# Designing an antibody Fv against a muconolactone isomerase domain

The target is a muconolactone isomerase domain-containing protein from Bacteroidota.

Target sequence: MSEFLLNSELLDAKGKDFMQLVSNQRTYIDEMIMDGKVTSYAISIDRTKLWAVIVAQSESDAVNIIANFPIIDYMQFELHELLFHNSAQDLVSHISLN

Starting Fv, with VH and VL each numbered sequentially: VH: QVQLLESGGGLVQPGGSLRLSCAASGFTFDDGEMSWVRQAPGKGLEWVSGIRSEGGTTYYADSVKGRFTISRDNSKNTLYLQMNSLRAEDTAVYYCARLTYNPENDEQRVYWGQGTLVTVSS VL: QSVLTQPPSASGTPGQRVTISCSGSSSNAHRYLYSWYQQLPGTAPKLLIYKENKRPSGVPDRFSGSKSGTSASLAISGLQSEDEADYYCSARDLSTNTRVFGGGTKLTVL

Nothing here was tested at the bench: the structures and all effects on binding are computed predictions.

## CDR-L1 and CDR-H2

VL H30, in CDR-L1, rests against target E59 and hydrogen-bonds to it. What happens when VL H30I puts a hydrocarbon there?

The mutation is predicted to be beneficial, and this design becomes the parent for the next trial. Isoleucine gives up the hydrogen bond but lies against both target E59 and S60, while VH Y101 gains contact with target L21. Nonpolar fit against this helix may matter more than the polar bond.

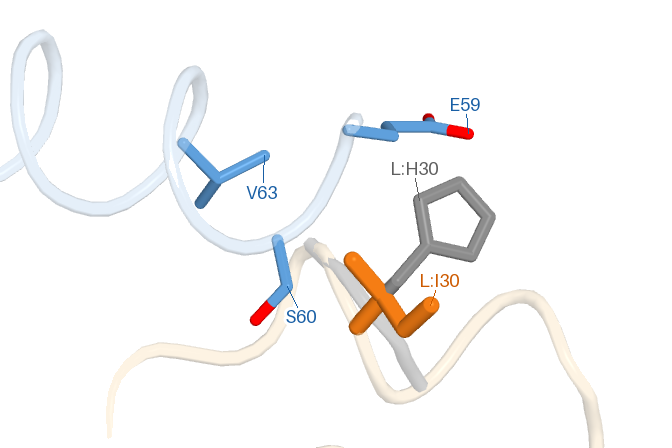
VL H30I near target E59, S60 and V63, with the old side chain gray, the new one orange and target residues blue. Throughout, dashed lines are the polar contacts of just the one model drawn; a bond that most other predictions lack is treated as absent in the text.

VH R52, in CDR-H2, touches target L11, forms a salt bridge with D12 and hydrogen-bonds to the D73 backbone. How does VH R52V fare?

It is predicted to be strongly deleterious, so the parent stays. Valine touches target Y74 but keeps none of arginine's interactions. VH D30 and E33 also end up near target D17 and D73, respectively. Removing a positive charge among so many acids probably costs both attraction and shielding.

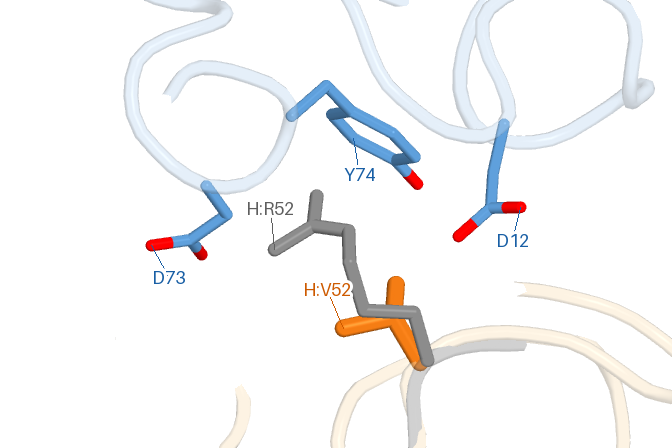
VH R52V near target D12, D73 and Y74, with the old binder laid onto the new pose.

VH T57, in the same loop, only grazes target L11. What does VH T57N do?

The prediction is beneficial, and asparagine joins the parent. It too only grazes L11. Elsewhere, VH D31 no longer sits close to target D17, and VL N97 loses its hydrogen bond to the target M75 backbone. Less repulsion between acids may help, but the local contacts do not explain the gain.

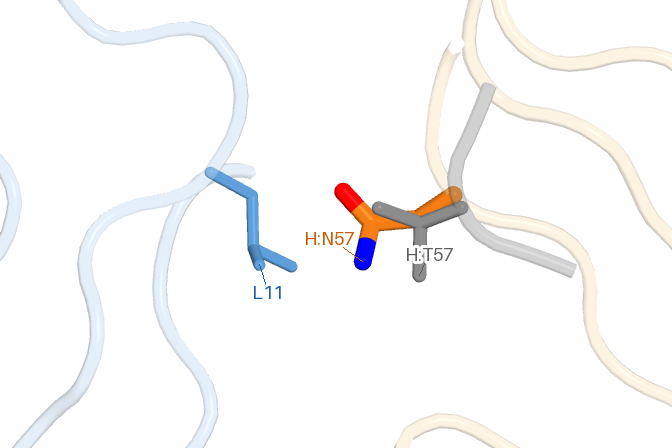
VH T57N beside target L11.

## The VL loops

VL E52, in CDR-L2, has no lasting contact with the target. Does removing its charge with VL E52N matter?

This trial is predicted to be neutral, and the parent is kept. Asparagine also stays clear of the target. VH R52 shifts its salt bridge from target D12 to D73, and VL K51 loses its own to D73. These changes may roughly cancel.

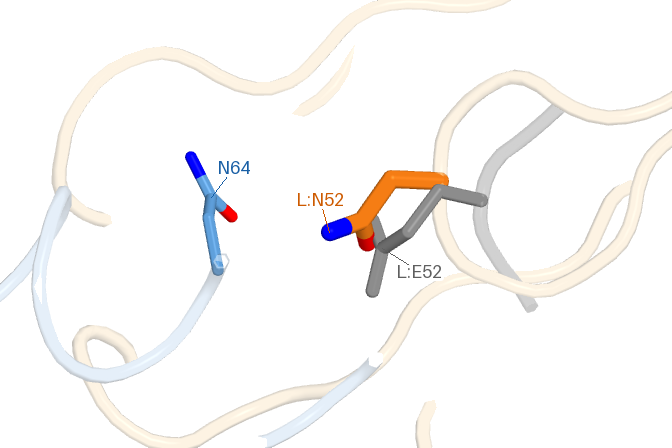
VL E52N with target N64.

VL I30 lies against target E59 and S60. What follows from the longer, unbranched side chain of VL I30M?

Methionine is predicted to be deleterious, so isoleucine stays. Contact with E59 remains, but S60 is lost. Histidine also lacked that contact, which suggests that isoleucine's branched shape covers the helix better.

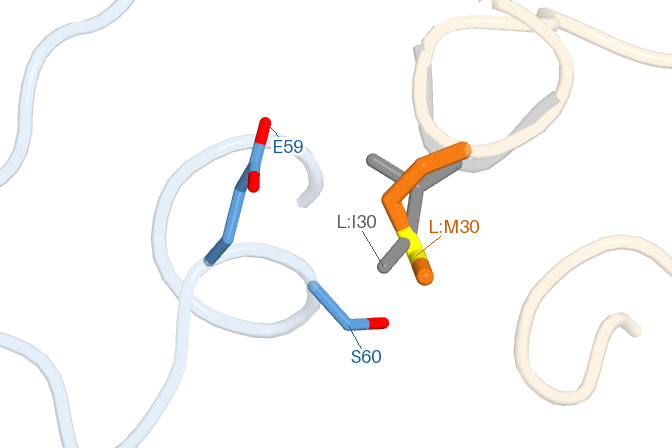
VL I30M beside target E59 and S60.

VL N97, in CDR-L3, leans on target Q76. What is the effect of removing its side chain with VL N97G?

The effect is predicted to be beneficial, and glycine is carried forward. It barely reaches Q76, but VH Y59 now hydrogen-bonds to that glutamine. Removing the side chain plausibly makes room for a better partner.

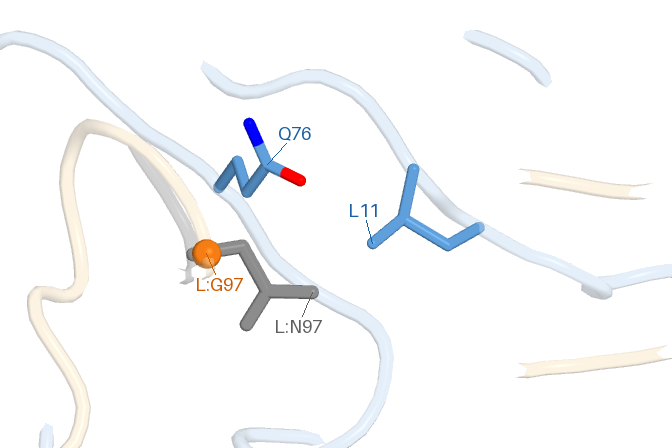
VL N97G near target L11 and Q76.

VL S95 hydrogen-bonds through its backbone to target Q76. How does the bulkier VL S95L compare?

It is predicted to be neutral and is not adopted. Leucine keeps the backbone bond and adds contact with target E78. Hydrocarbon against a charged side chain probably offers little.

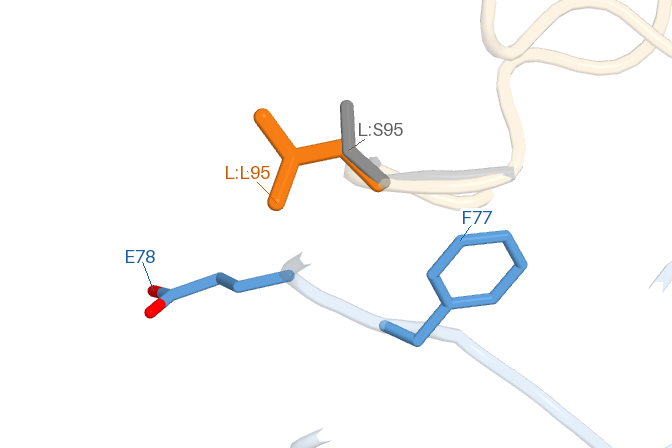
VL S95L beside target F77 and E78.

## The VH loops

VH R52 still links target L11, D12 and the D73 backbone. What does an aromatic ring do there, in VH R52Y?

The prediction is strongly deleterious, and arginine remains. Tyrosine keeps only the L11 contact, and VL S95 loses its backbone bond to target Q76. As with valine, nonpolar contact seems unable to replace arginine's charge and hydrogen bonding.

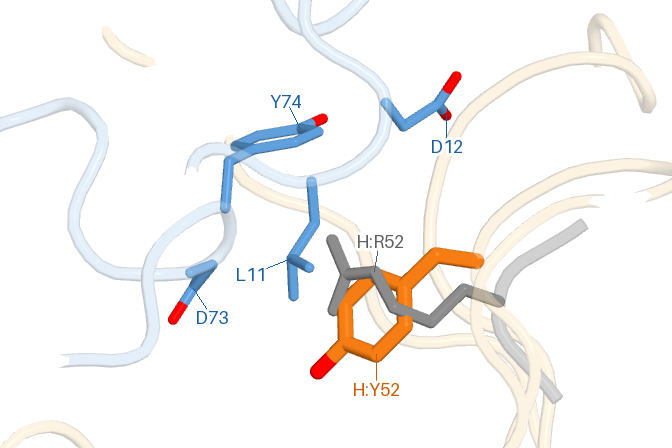
VH R52Y among target L11, D12, D73 and Y74.

VH L99, in CDR-H3, makes no consistent target contact. What comes of the polar mutation VH L99Q?

Glutamine is predicted to be neutral, leaving the parent unchanged. It brushes target D73 without forming a hydrogen bond, presumably too little to matter.

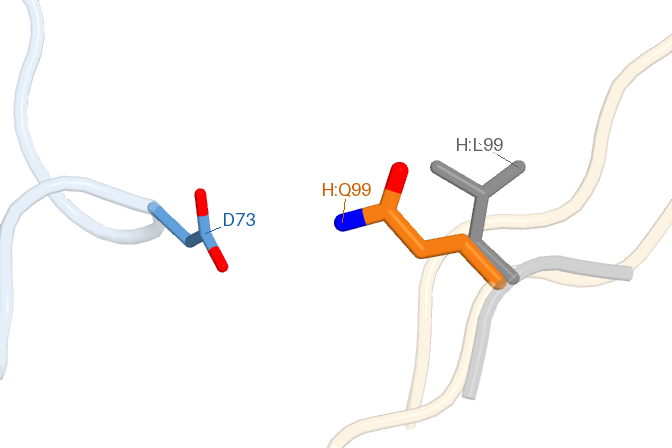
VH L99Q near target D73.

VH D31, in CDR-H1, also lacks a stable partner on the target. How does the smaller, uncharged VH D31S perform?

It is predicted to be deleterious and is dropped. Serine touches and hydrogen-bonds to target D17. However, VH P103 loses contact with target Q20, VL K51 its salt bridge to D73, and VL S95 its bond to Q76. The local gain may come at the price of a poorer overall fit.

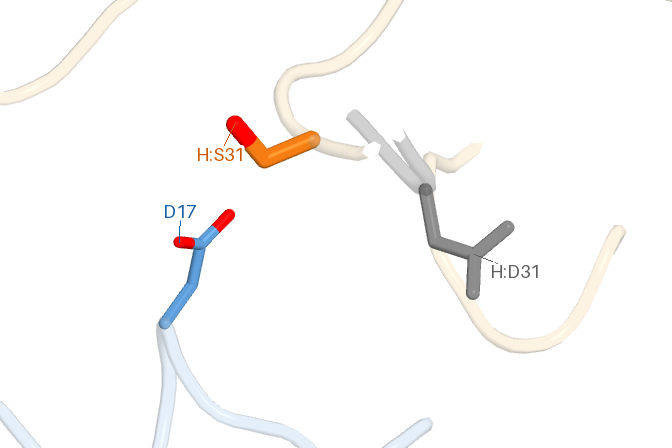
VH D31S beside target D17.

## Around the target's I72 and L11 loops

VL R92, in CDR-L3, hydrogen-bonds to the backbone of target I72 and M75. What happens with VL R92K, which keeps the charge?

Lysine is predicted to be deleterious, so the parent stands. It bonds to the target D73 backbone instead, while VH R52 swings from target L11 and D12 toward D73 and Y74. Arginine's broad guanidinium group can span separate backbone carbonyls, an arrangement that lysine's amine probably cannot copy.

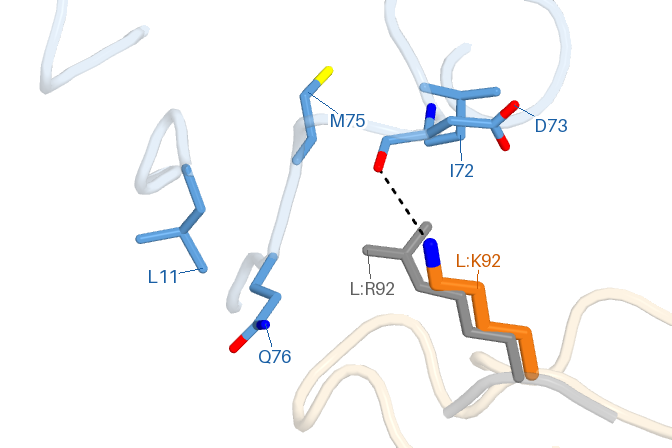
VL R92K among target L11, I72, D73, M75 and Q76.

What if VL R92L replaces that same arginine, bonded to target I72 and M75, with a nonpolar residue?

This mutation is predicted to be strongly deleterious and is rejected. The complex cannot be modelled reliably, so no new contacts can be described. Leucine's side chain has neither charge nor hydrogen-bond donors, which may remove an anchor.

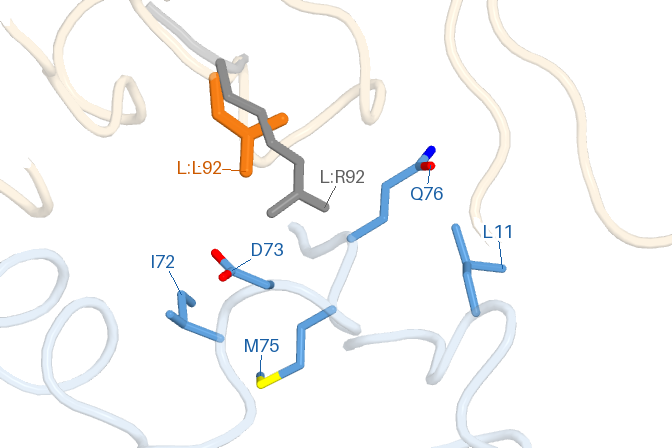
VL R92L with target L11, I72, D73, M75 and Q76.

VH R52H places a polar ring where arginine meets target L11, D12 and D73. How does it fare?

A deleterious effect is predicted, though milder than with valine or tyrosine, and arginine stays. Histidine touches L11 and D12 and hydrogen-bonds to D12, but lacks the salt bridge and the D73 bond. Other contacts shift too, with VH D30 reaching target G15 and K16. Keeping a polar link to D12 may soften the loss.

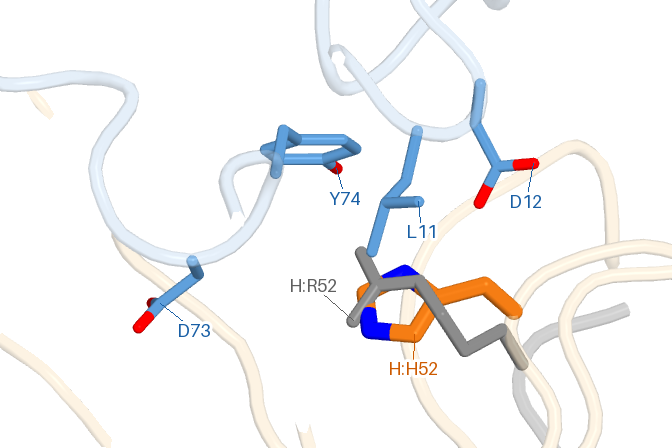
VH R52H among target L11, D12, D73 and Y74.

VL L33, in CDR-L1, nestles against target I72. What does the shorter, more polar VL L33T bring?

Threonine is predicted to be strongly deleterious, so leucine is retained. The new residue leaves I72 and only skims target A67, and the salt bridges of VH R52 and VL K51 disappear. I72 appears to need a hydrophobic partner with enough reach.

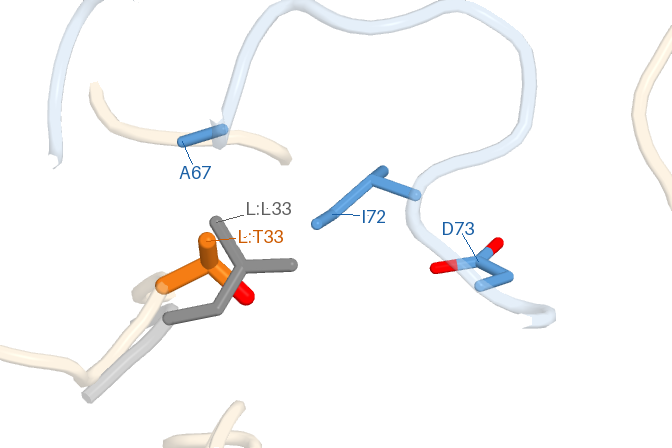
VL L33T near target A67, I72 and D73.

VH N57 lightly touches target L11. What results from facing that leucine with a hydrophobic residue, in VH N57V?

The result is predicted to be strongly deleterious, and asparagine stays. Valine sits against L11 and VL R92 gains bonds to target D73, but VH R52 and VL K51 lose their salt bridges and VH P103 leaves target Q20. Threonine and valine both trail asparagine here, so branching next to the backbone may suit this loop poorly.

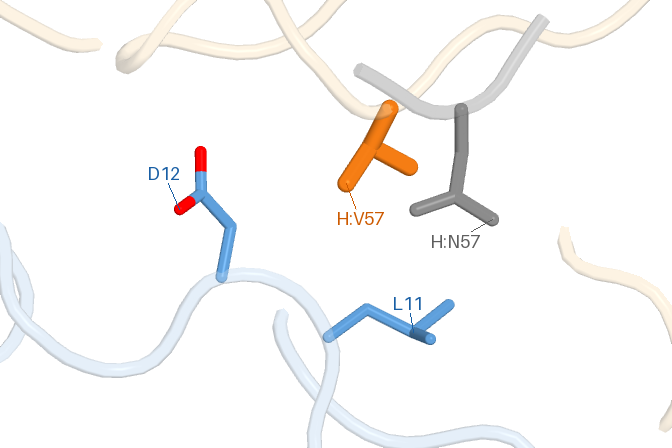
VH N57V beside target L11 and D12.

## The target's Q76 strand and D17 helix

VL S95 holds target Q76 through its backbone. What happens when VL S95G removes the side chain?

The mutation is predicted to be neutral and is not carried forward. Glycine loses the bond and only brushes target Q76 and F77. Together with the leucine trial, this suggests a tolerant position whose bond is dispensable.

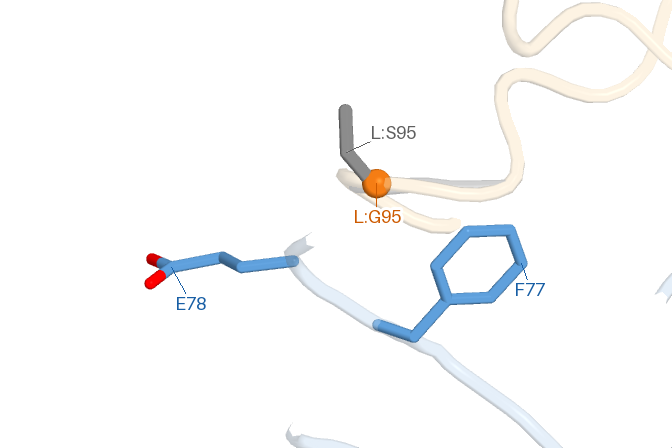
VL S95G near target F77 and E78.

VH D30, in CDR-H1, sits close to another acid, target D17. What does VH D30Y do?

Tyrosine is predicted to be deleterious, and the parent is kept. It removes the like-charge pairing but scarcely touches D17. VH R52 moves from target L11 and D12 toward D73 and Y74, and VL K51 loses its salt bridge. Similar shifts accompany the neutral VL E52N, so the contacts do not fully explain this outcome.

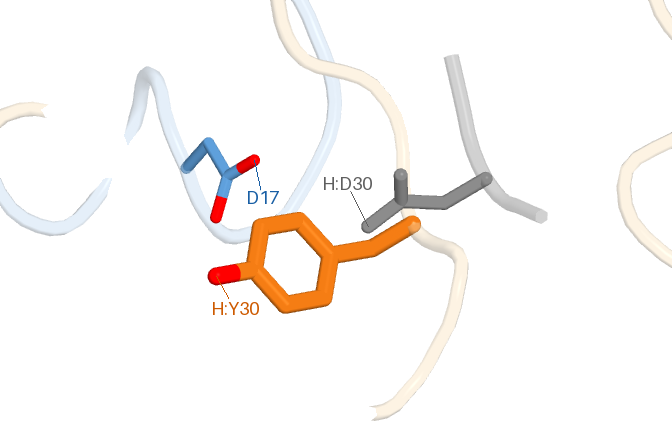
VH D30Y beside target D17.

## The whole interface

The best design combines VL H30I, VH T57N and VL N97G, which together are predicted to be strongly beneficial relative to the start.

Final Fv: VH: QVQLLESGGGLVQPGGSLRLSCAASGFTFDDGEMSWVRQAPGKGLEWVSGIRSEGGNTYYADSVKGRFTISRDNSKNTLYLQMNSLRAEDTAVYYCARLTYNPENDEQRVYWGQGTLVTVSS VL: QSVLTQPPSASGTPGQRVTISCSGSSSNAIRYLYSWYQQLPGTAPKLLIYKENKRPSGVPDRFSGSKSGTSASLAISGLQSEDEADYYCSARDLSTGTRVFGGGTKLTVL

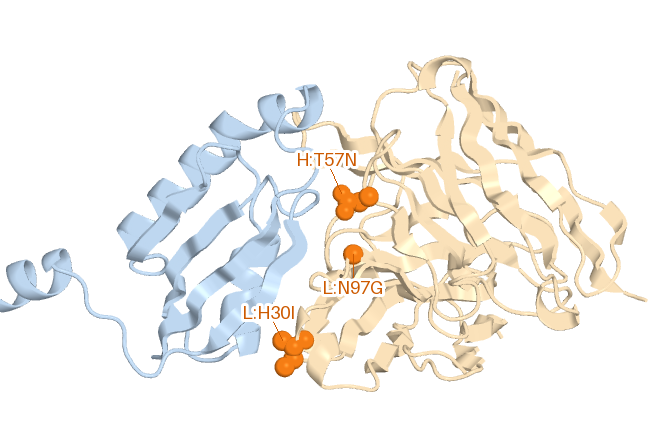
The final complex, with the target pale blue, the binder pale orange and side chains that differ from the start as orange spheres.

The predictions favor arginine at VH 52, linking target D12 to the D73 backbone, and at VL 92, bonding to the target I72 and M75 backbone. They also favor well-fitted hydrophobic residues: leucine at VL 33 against target I72, and isoleucine at VL 30 against target E59 and S60. Asparagine is preferred at VH 57, and glycine at VL 97, where it may let VH Y59 reach target Q76.

Other modelled contacts are untested by mutation. VL R31 forms salt bridges with target E59 and E78, VL L94 pairs its backbone with target F77, and VH Y101 and P103 cover target L21. VL 52, VL 95 and VH 99 tolerate the mutations tried.

The predictions argue against replacing VH R52 or VL R92, putting threonine at VL 33, methionine at VL 30 or valine at VH 57, and assuming that removing the CDR-H1 acids will help. They favor judging any new contact by what the rest of the interface gives up for it.